Side-chain recognition of the phage tail tube protein GTA-gp10 by an antibody Fv

The target is the phage tail tube protein GTA-gp10 from Roseobacteraceae.

Target sequence: MSARRGAIPFEVDGTTFQMRFSVNAMLAYEDKFGENFVGALREMEDKDVPDFKRLRGLFWAGVGPDQISVEEAGELISDVGFSGAVALITQAAQAAFPEAVADKADDQGNAAAGGKPREKAKAST

Starting Fv, with heavy (HC) and light (LC) chains each numbered sequentially: VH: EVQLVESGGGLVQPGGSLRLSCAASGFTFSLHDMVWVRQAPGKGLEWVAFIFLDGSLKYYADTMKGRFTISRDNSKNTLYLQMNSLRAEDTAVYYCTRVALFNPEKEVWGQGTLVTVSS VL: DIQMTQSPSSLSASVGDRVTITCSASSSVENVYWYQQKPGKSPKPWIYRASNLHSGVPSRFSGSGSGTDFTLTISSLQPEDFATYYCQHRYNNLWTFGQGTKVEIK

Modelled complex:
Amino acid sequence: MSARRGAIPFEVDGTTFQMRFSVNAMLAYEDKFGENFVGALREMEDKDVPDFKRLRGLFWAGVGPDQISVEEAGELISDVGFSGAVALITQAAQAAFPEAVADKADDQGNAAAGGKPREKAKAST
Amino acid sequence: EVQLVESGGGLVQPGGSLRLSCAASGFTFSLHDMVWVRQAPGKGLEWVAFIFLDGSLKYYADTMKGRFTISRDNSKNTLYLQMNSLRAEDTAVYYCTRVALFNPEKEVWGQGTLVTVSS
Amino acid sequence: DIQMTQSPSSLSASVGDRVTITCSASSSVENVYWYQQKPGKSPKPWIYRASNLHSGVPSRFSGSGSGTDFTLTISSLQPEDFATYYCQHRYNNLWTFGQGTKVEIK
């Protein structure tokens, strides 16, 4: 594990940043954008061409809502490149969810057929 | 139309080497982690190795440590497994897989390639 | 390291029977995954995060469990359910499979 749990370092123009999805980062994402954090990660994985608004929001939340603005997150993405941004988010998300998170089937499949209870809380939208 | 096609399997003597390839198509290969899994004839599934989407991070099962190297070439959409110092117990079908961390419906397995290590 | 132990190793049952396969982890885990594999074919993802069916999996299949004990259940066994079923756990970049349960009809 890294020296700081779940933090993934990166550098832009000599400045070191860290990408980390703490609980507060996830809540900040959900509060700011009104959509479920885990759902956003899932949508990013679903697409060959990512939703840039979602990518920027996830990046912003991971670097730190108190450290950069959403627009500054967009500039950092341009600096590390699209593939670099996805790599950072993916690695930080893996560190935060080492056994992965619920997906669409908790919303539809077994619960619809068998009435299974849902365990995960989702952000209000 | 998402496909993973393994190749490079075959018959090899103990102590020999072999490089497996997995050709990916129908998706953006550089955005996905990849795994090799093997299955000896009549036996269960065994995880072999993992590689992060940009190649920067690699993990191996203890039994392969030092003998196998996972790698990828994102410009060619290809995953590799270099196998050295092969032993009879390495005889197996080797599958490549596209990892799906958050949407399990995106997990993909190839059809496998057979490696036979025999004197 | 987590070890995954399946029980039974094999079973034989009649069409229409209820079949239950268990998977025990050596220590508590959040979730397991299940795969179906037919002879000569690659494994198919079948159930994820303990209880969720992959698309196309018949509703007679279900998964349950938490902690160390997980089950896959087929409510009314059909001839096409002949296969070997594997449970799996994932932690970071490590995948650990159970040894498999072979289900035979008859």

All structures and binding changes described here are computational predictions, not laboratory measurements.

The first design mutates HC His32 to Lys in CDR-H1. With this mutation in place, the binder is predicted to outbind the starting sequence. The histidine only grazes target Glu45, whereas the lysine forms a salt bridge with target Asp48 and a hydrogen bond to its backbone. A long, positively charged side chain seems well suited to this acidic patch. The design becomes the parent sequence.

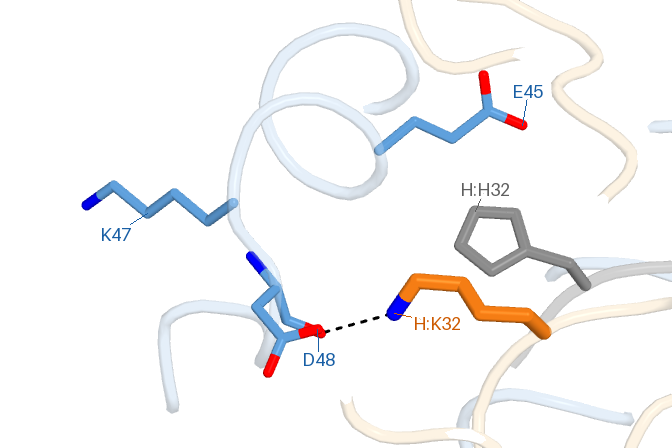
HC His32 (gray) to Lys (orange), with target Glu45, Lys47 and Asp48 in blue. In every panel, a dashed line is a polar contact in that particular model; the text goes by what most predictions agree on, which may be fewer bonds.

The next design combines HC Ala100 to Leu in CDR-H3 with LC Asn93 to Tyr in CDR-L3. Predicted binding is improved. The leucine packs against target Glu45, which alanine scarcely reached, while the tyrosine gives up a hydrogen bond to target Gln94. As the pose adjusts, HC Lys32 trades its bond to the target's Asp48 backbone for one to the Glu45 backbone. Closer packing around Glu45 is a plausible cause, although neither mutation is tested alone. Both join the parent sequence.

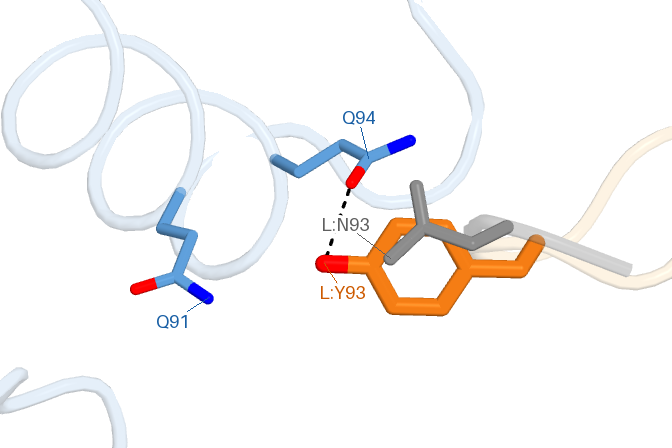
LC Asn93 to Tyr, with target Gln91 and Gln94.

HC Phe27 to Lys in CDR-H1, together with LC Arg49 to Val in CDR-L2, gives weaker predicted binding than the parent sequence. The lysine lies against target Asp48 without forming a salt bridge, and the valine touches target Ala102 in place of Val101. Hydrogen bonds from HC Thr28 to target Asp48 and from HC Asn103 to target Arg42 disappear. Phenylalanine at this position commonly supports CDR-H1, so its removal may unsettle the loop, but either mutation could be responsible. Neither is kept.

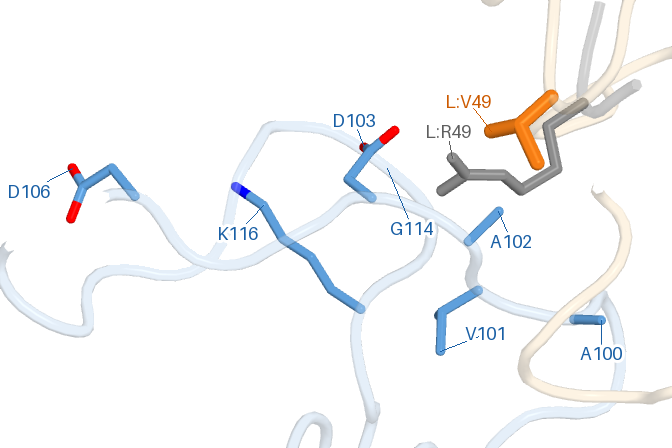
LC Arg49 to Val, with target residues including Ala100, Val101 and Ala102.

The pairing of LC Asn92 to Gly and LC Tyr93 to Asn is predicted to be affinity-neutral. Glycine preserves the main-chain hydrogen bond with target Pro98 and adds one to target Gln94, while the restored asparagine, like the tyrosine, hardly meets Gln94. This stretch of CDR-L3 appears to work mainly through its backbone. The parent sequence stands.

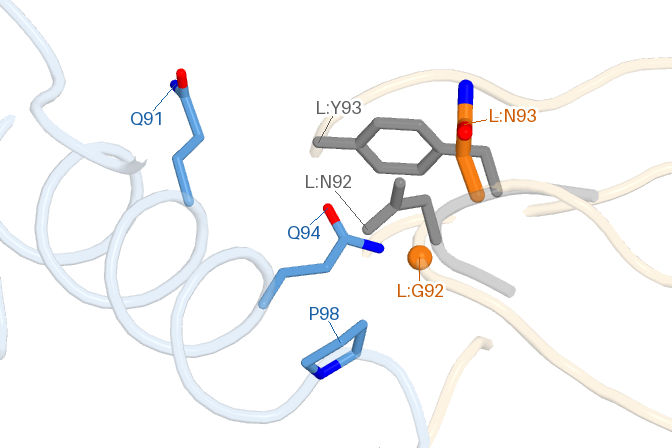
LC Asn92 to Gly and LC Tyr93 to Asn, with target Gln91, Gln94 and Pro98.

With LC Asn31 mutated to Tyr in CDR-L1, the binder is expected to roughly match the parent sequence. The asparagine only brushes target Glu99 and Val101, and the longer tyrosine reaches the backbone of target Ala102 with a hydrogen bond. Such a bond to an exposed loop may do little more than replace one to water. The mutation is set aside.

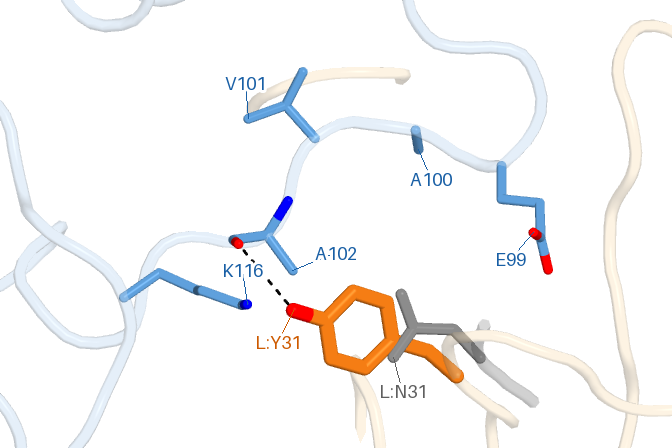
LC Asn31 to Tyr, with target residues including Glu99, Val101 and Ala102.

For LC Ala50 to Thr in CDR-L2, modelled binding is essentially unchanged. Neither side chain makes lasting contact with the target, so the added hydroxyl and methyl groups have no partner there. The alanine stays.

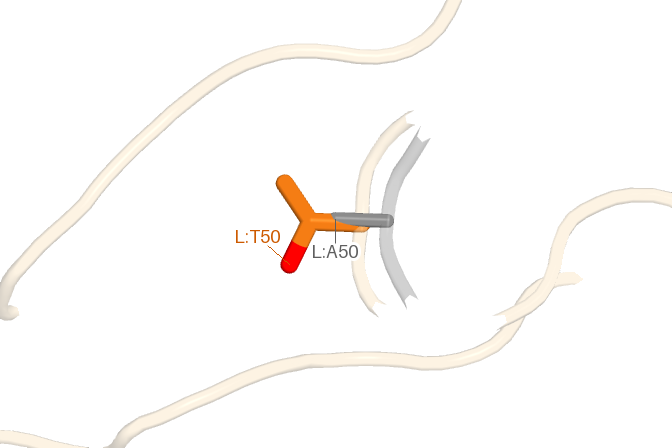
LC Ala50 to Thr, with no target residue near enough to be drawn.

HC Phe102 to Val in CDR-H3 makes predicted binding far weaker than that of the parent sequence. The phenylalanine packs among target Leu41, Arg42, Glu45, Ala93 and Phe97, and its backbone hydrogen-bonds to Arg42 and Glu45. The valine design cannot be placed reliably on the target, so its contacts are unknown. A short, branched side chain probably cannot fill the space the ring occupies between two target helices. Phenylalanine is retained.

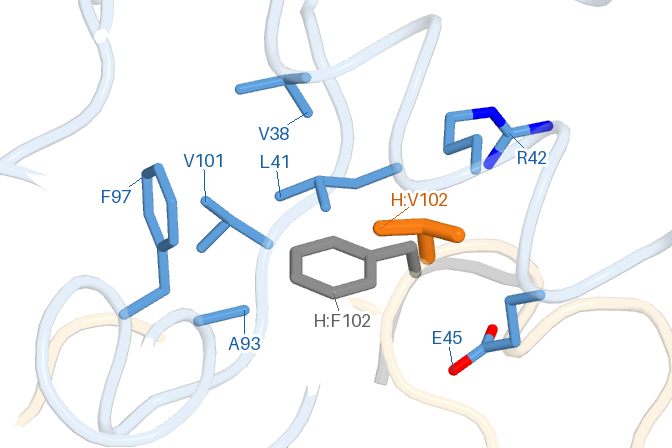
HC Phe102 to Val, laid onto the parent pose, with target residues including Leu41, Arg42, Glu45, Ala93 and Phe97.

Two CDR-H2 mutations, HC Leu53 to Tyr and HC Leu57 to Tyr, are together predicted to be strongly affinity-reducing. In the parent sequence, the first leucine rests on target Ala87 and the second just skims target Gln91. The design adopts a different pose, with HC Tyr53 on target Ser83 and Ala87, and HC Tyr57 on Pro117 and Arg118 in the target's tail. One or both rings may be too bulky for the original fit against the helix. Both leucines stay.

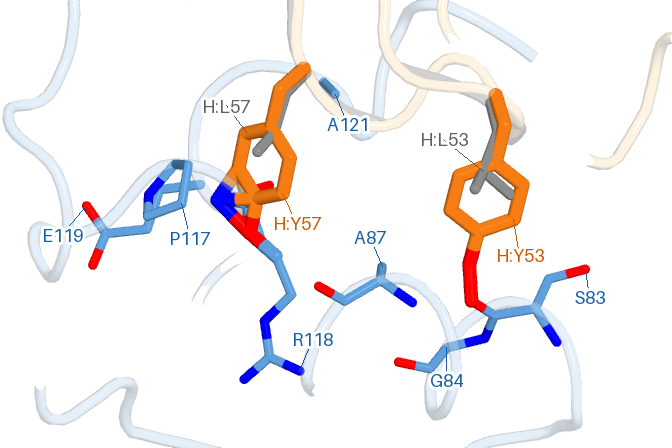
HC Leu53 to Tyr and HC Leu57 to Tyr, with the parent laid onto the new pose and target residues including Ser83, Ala87, Pro117 and Arg118.

With LC Glu30 mutated to Asn in CDR-L1, the binder appears in the model to equal the parent sequence. The glutamate sits near the like charge of target Glu99. Asparagine removes that pairing, keeps the backbone hydrogen bond and adds a side-chain one. The contacts look better, yet no gain follows, perhaps because water already screens the two acids. The parent sequence is unaltered.

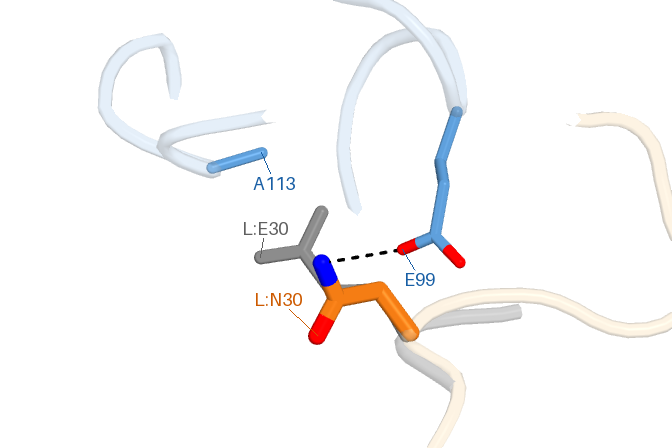
LC Glu30 to Asn, with the parent laid onto the new pose and target Glu99 and Ala113.

A design carrying HC Phe52 to Gly in CDR-H2 and HC Leu101 to Val in CDR-H3 shows little change in predicted binding. Glycine forfeits the ring's packing on target Ala87, Thr90 and Gln91, while valine keeps both the backbone bond to target Glu45 and the packing on Gln94. New contacts, including HC Leu53 on target Ser83 and HC Leu31 on target Pro50, may compensate. The ring seems dispensable in this setting, but neither mutation is adopted.

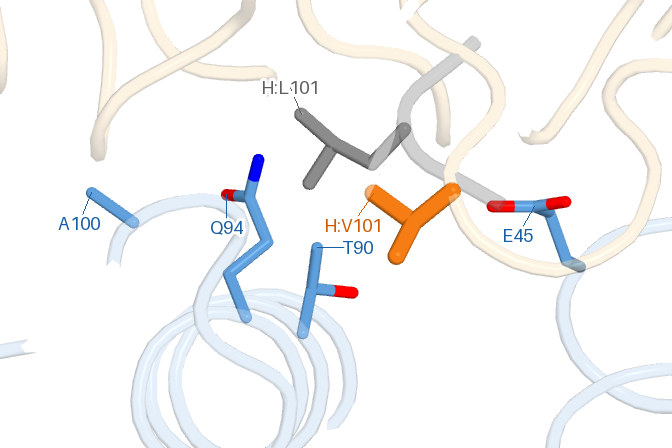
HC Leu101 to Val, with target Glu45, Thr90, Gln94 and Ala100.

Compared with the parent sequence, LC Arg49 to Tyr is about equivalent in predicted binding. Arginine packs on target Val101 alone, whereas tyrosine covers target Ala100 through Ala102 and hydrogen-bonds to the Val101 backbone. The positive charge is apparently not required, and broader contact with this loop brings no clear return. Arginine remains.

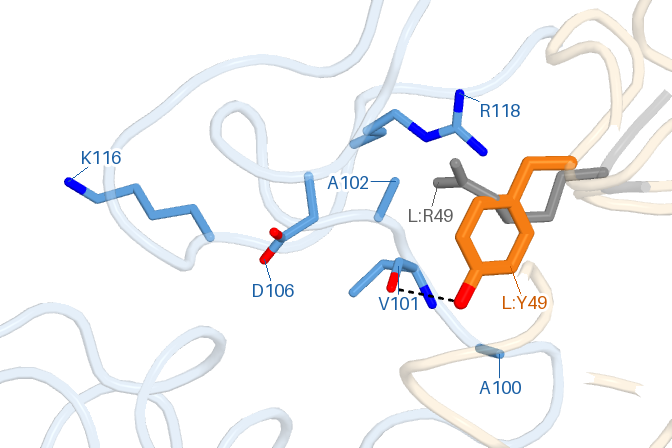
LC Arg49 to Tyr, with target residues including Ala100, Val101 and Ala102.

HC Asn103 to Lys in CDR-H3, combined with LC Glu30 to Arg, is predicted to reduce affinity sharply. The asparagine hydrogen-bonds to target Glu45 and to both the side chain and backbone of target Arg42. Lysine gains a salt bridge with target Asp46, but loses those side-chain bonds and brings positive charge close to Arg42. The new LC arginine packs on target Glu99 and Ala111 without forming a salt bridge. The broken network around Arg42 is the likelier cause, though the two effects are not separated. The design is dropped.

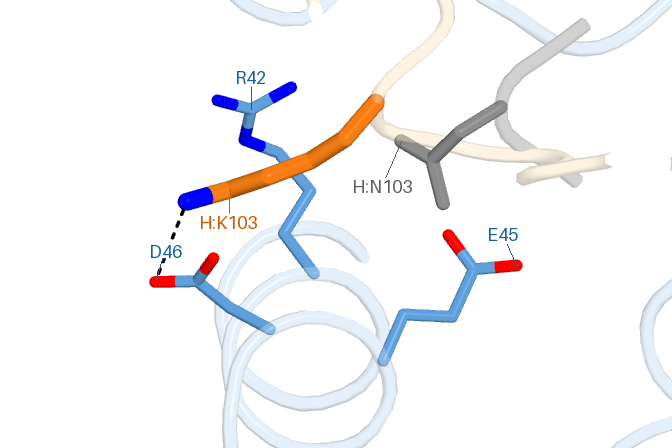
HC Asn103 to Lys, with target Arg42, Glu45 and Asp46.

With HC Leu101 to Thr and HC Glu105 to Ser, both in CDR-H3, the binder is expected to fall far short of the parent sequence. Threonine keeps the backbone bond to target Glu45 but no longer packs on Gln94, and serine abandons the salt bridge with target Arg42. HC Asn103 also loses a hydrogen bond to Arg42. Since the similarly sized valine was tolerated at HC position 101, the cost may come from threonine's polarity, the missing salt bridge or both. Neither mutation is carried forward.

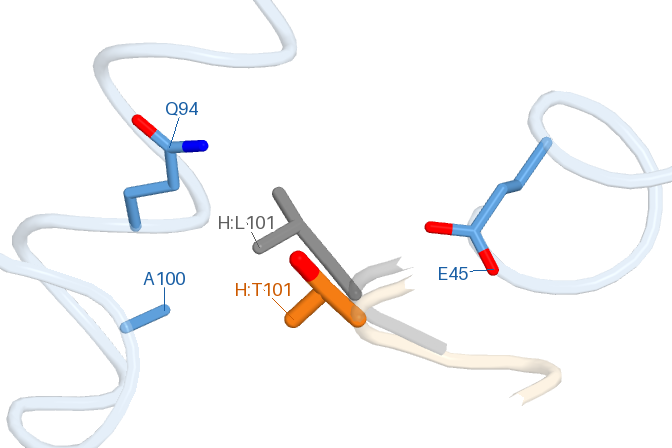
HC Leu101 to Thr, with the parent laid onto the new pose and target Glu45, Gln94 and Ala100.

Another design joins HC Phe52 to Leu with LC Asn31 to Tyr. Its predicted binding is improved. Leucine keeps only the Gln91 contact of the three the ring made with the target, and neighboring HC Leu53 gains packing on target Val86. The tyrosine now lies against target Val101. Because that mutation was neutral alone, the gain points to the leucine, by itself or in concert with the tyrosine. A somewhat smaller hydrophobic side chain may let CDR-H2 settle better on the helix, although glycine gave no such benefit in its own pairing. This design becomes the parent sequence.

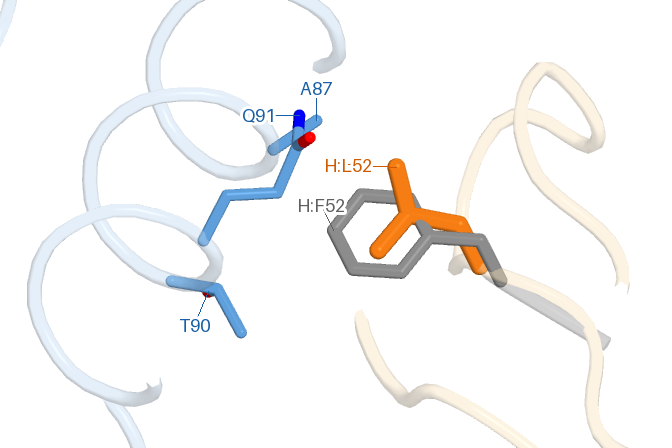
HC Phe52 to Leu, with target Ala87, Thr90 and Gln91.

HC Leu100 to Met, with LC Tyr91 to His in CDR-L3, gives predicted binding comparable to that of the parent sequence. Methionine packs on target Glu45 as leucine did, and histidine replaces tyrosine against target Pro98. Each substitution preserves the character of its contact, which probably explains the tolerance. Neither is kept.

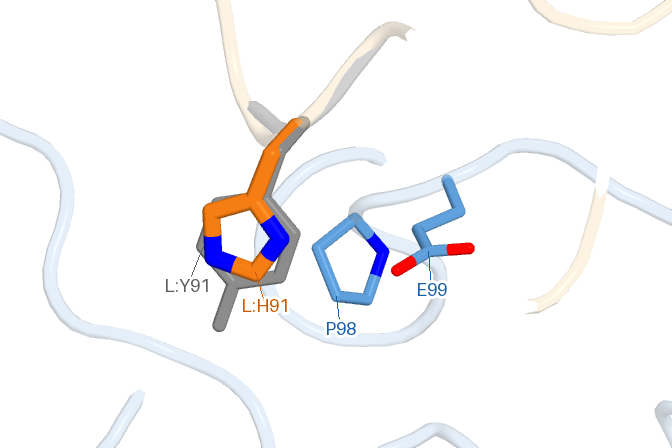
LC Tyr91 to His, with the parent laid onto the new pose and target Pro98 and Glu99.

The best design overall carries HC His32 to Lys, HC Phe52 to Leu, HC Ala100 to Leu, LC Asn31 to Tyr and LC Asn93 to Tyr. Its interface is modelled with confidence, and it is predicted to bind far better than the starting Fv.

Final sequence: VH: EVQLVESGGGLVQPGGSLRLSCAASGFTFSLKDMVWVRQAPGKGLEWVAFILLDGSLKYYADTMKGRFTISRDNSKNTLYLQMNSLRAEDTAVYYCTRVLLFNPEKEVWGQGTLVTVSS VL: DIQMTQSPSSLSASVGDRVTITCSASSSVEYVYWYQQKPGKSPKPWIYRASNLHSGVPSRFSGSGSGTDFTLTISSLQPEDFATYYCQHRYNYLWTFGQGTKVEIK

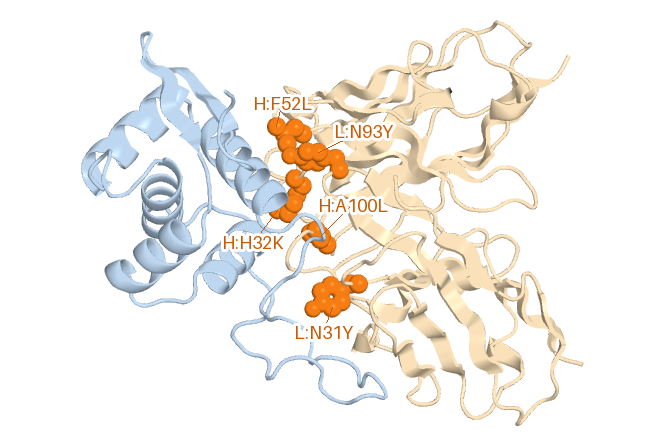
The whole final complex, with the target in pale blue, the binder in pale orange and the side chains that differ from the start as orange spheres.

The predictions favor a binder anchored by CDR-H3 on the target helix bearing Arg42, Glu45 and Asp46. They call for a large hydrophobic ring at HC 102, a neutral hydrogen-bonding amide at HC 103 and an acid at HC 105 to pair with Arg42, though only the ring is tested in isolation. Leucine or methionine suits HC 100, leucine or valine suits HC 101, and lysine at HC 32 complements the acidic patch around target Glu45 and Asp48. Leucines at HC 52 and 53 fit the target helix running from Ser83 to Gln91.

The LC holds the target loop at Pro98 and Glu99 partly through backbone hydrogen bonds and accepts varied side chains, but extra contacts along that loop give little predicted benefit on their own. The main change to avoid is shrinking HC Phe102. Designs with lysine at HC 103, with HC Thr101 alongside the loss of HC Glu105, with tyrosines at both HC 53 and 57, or with HC Lys27 alongside LC Val49 are also disfavored.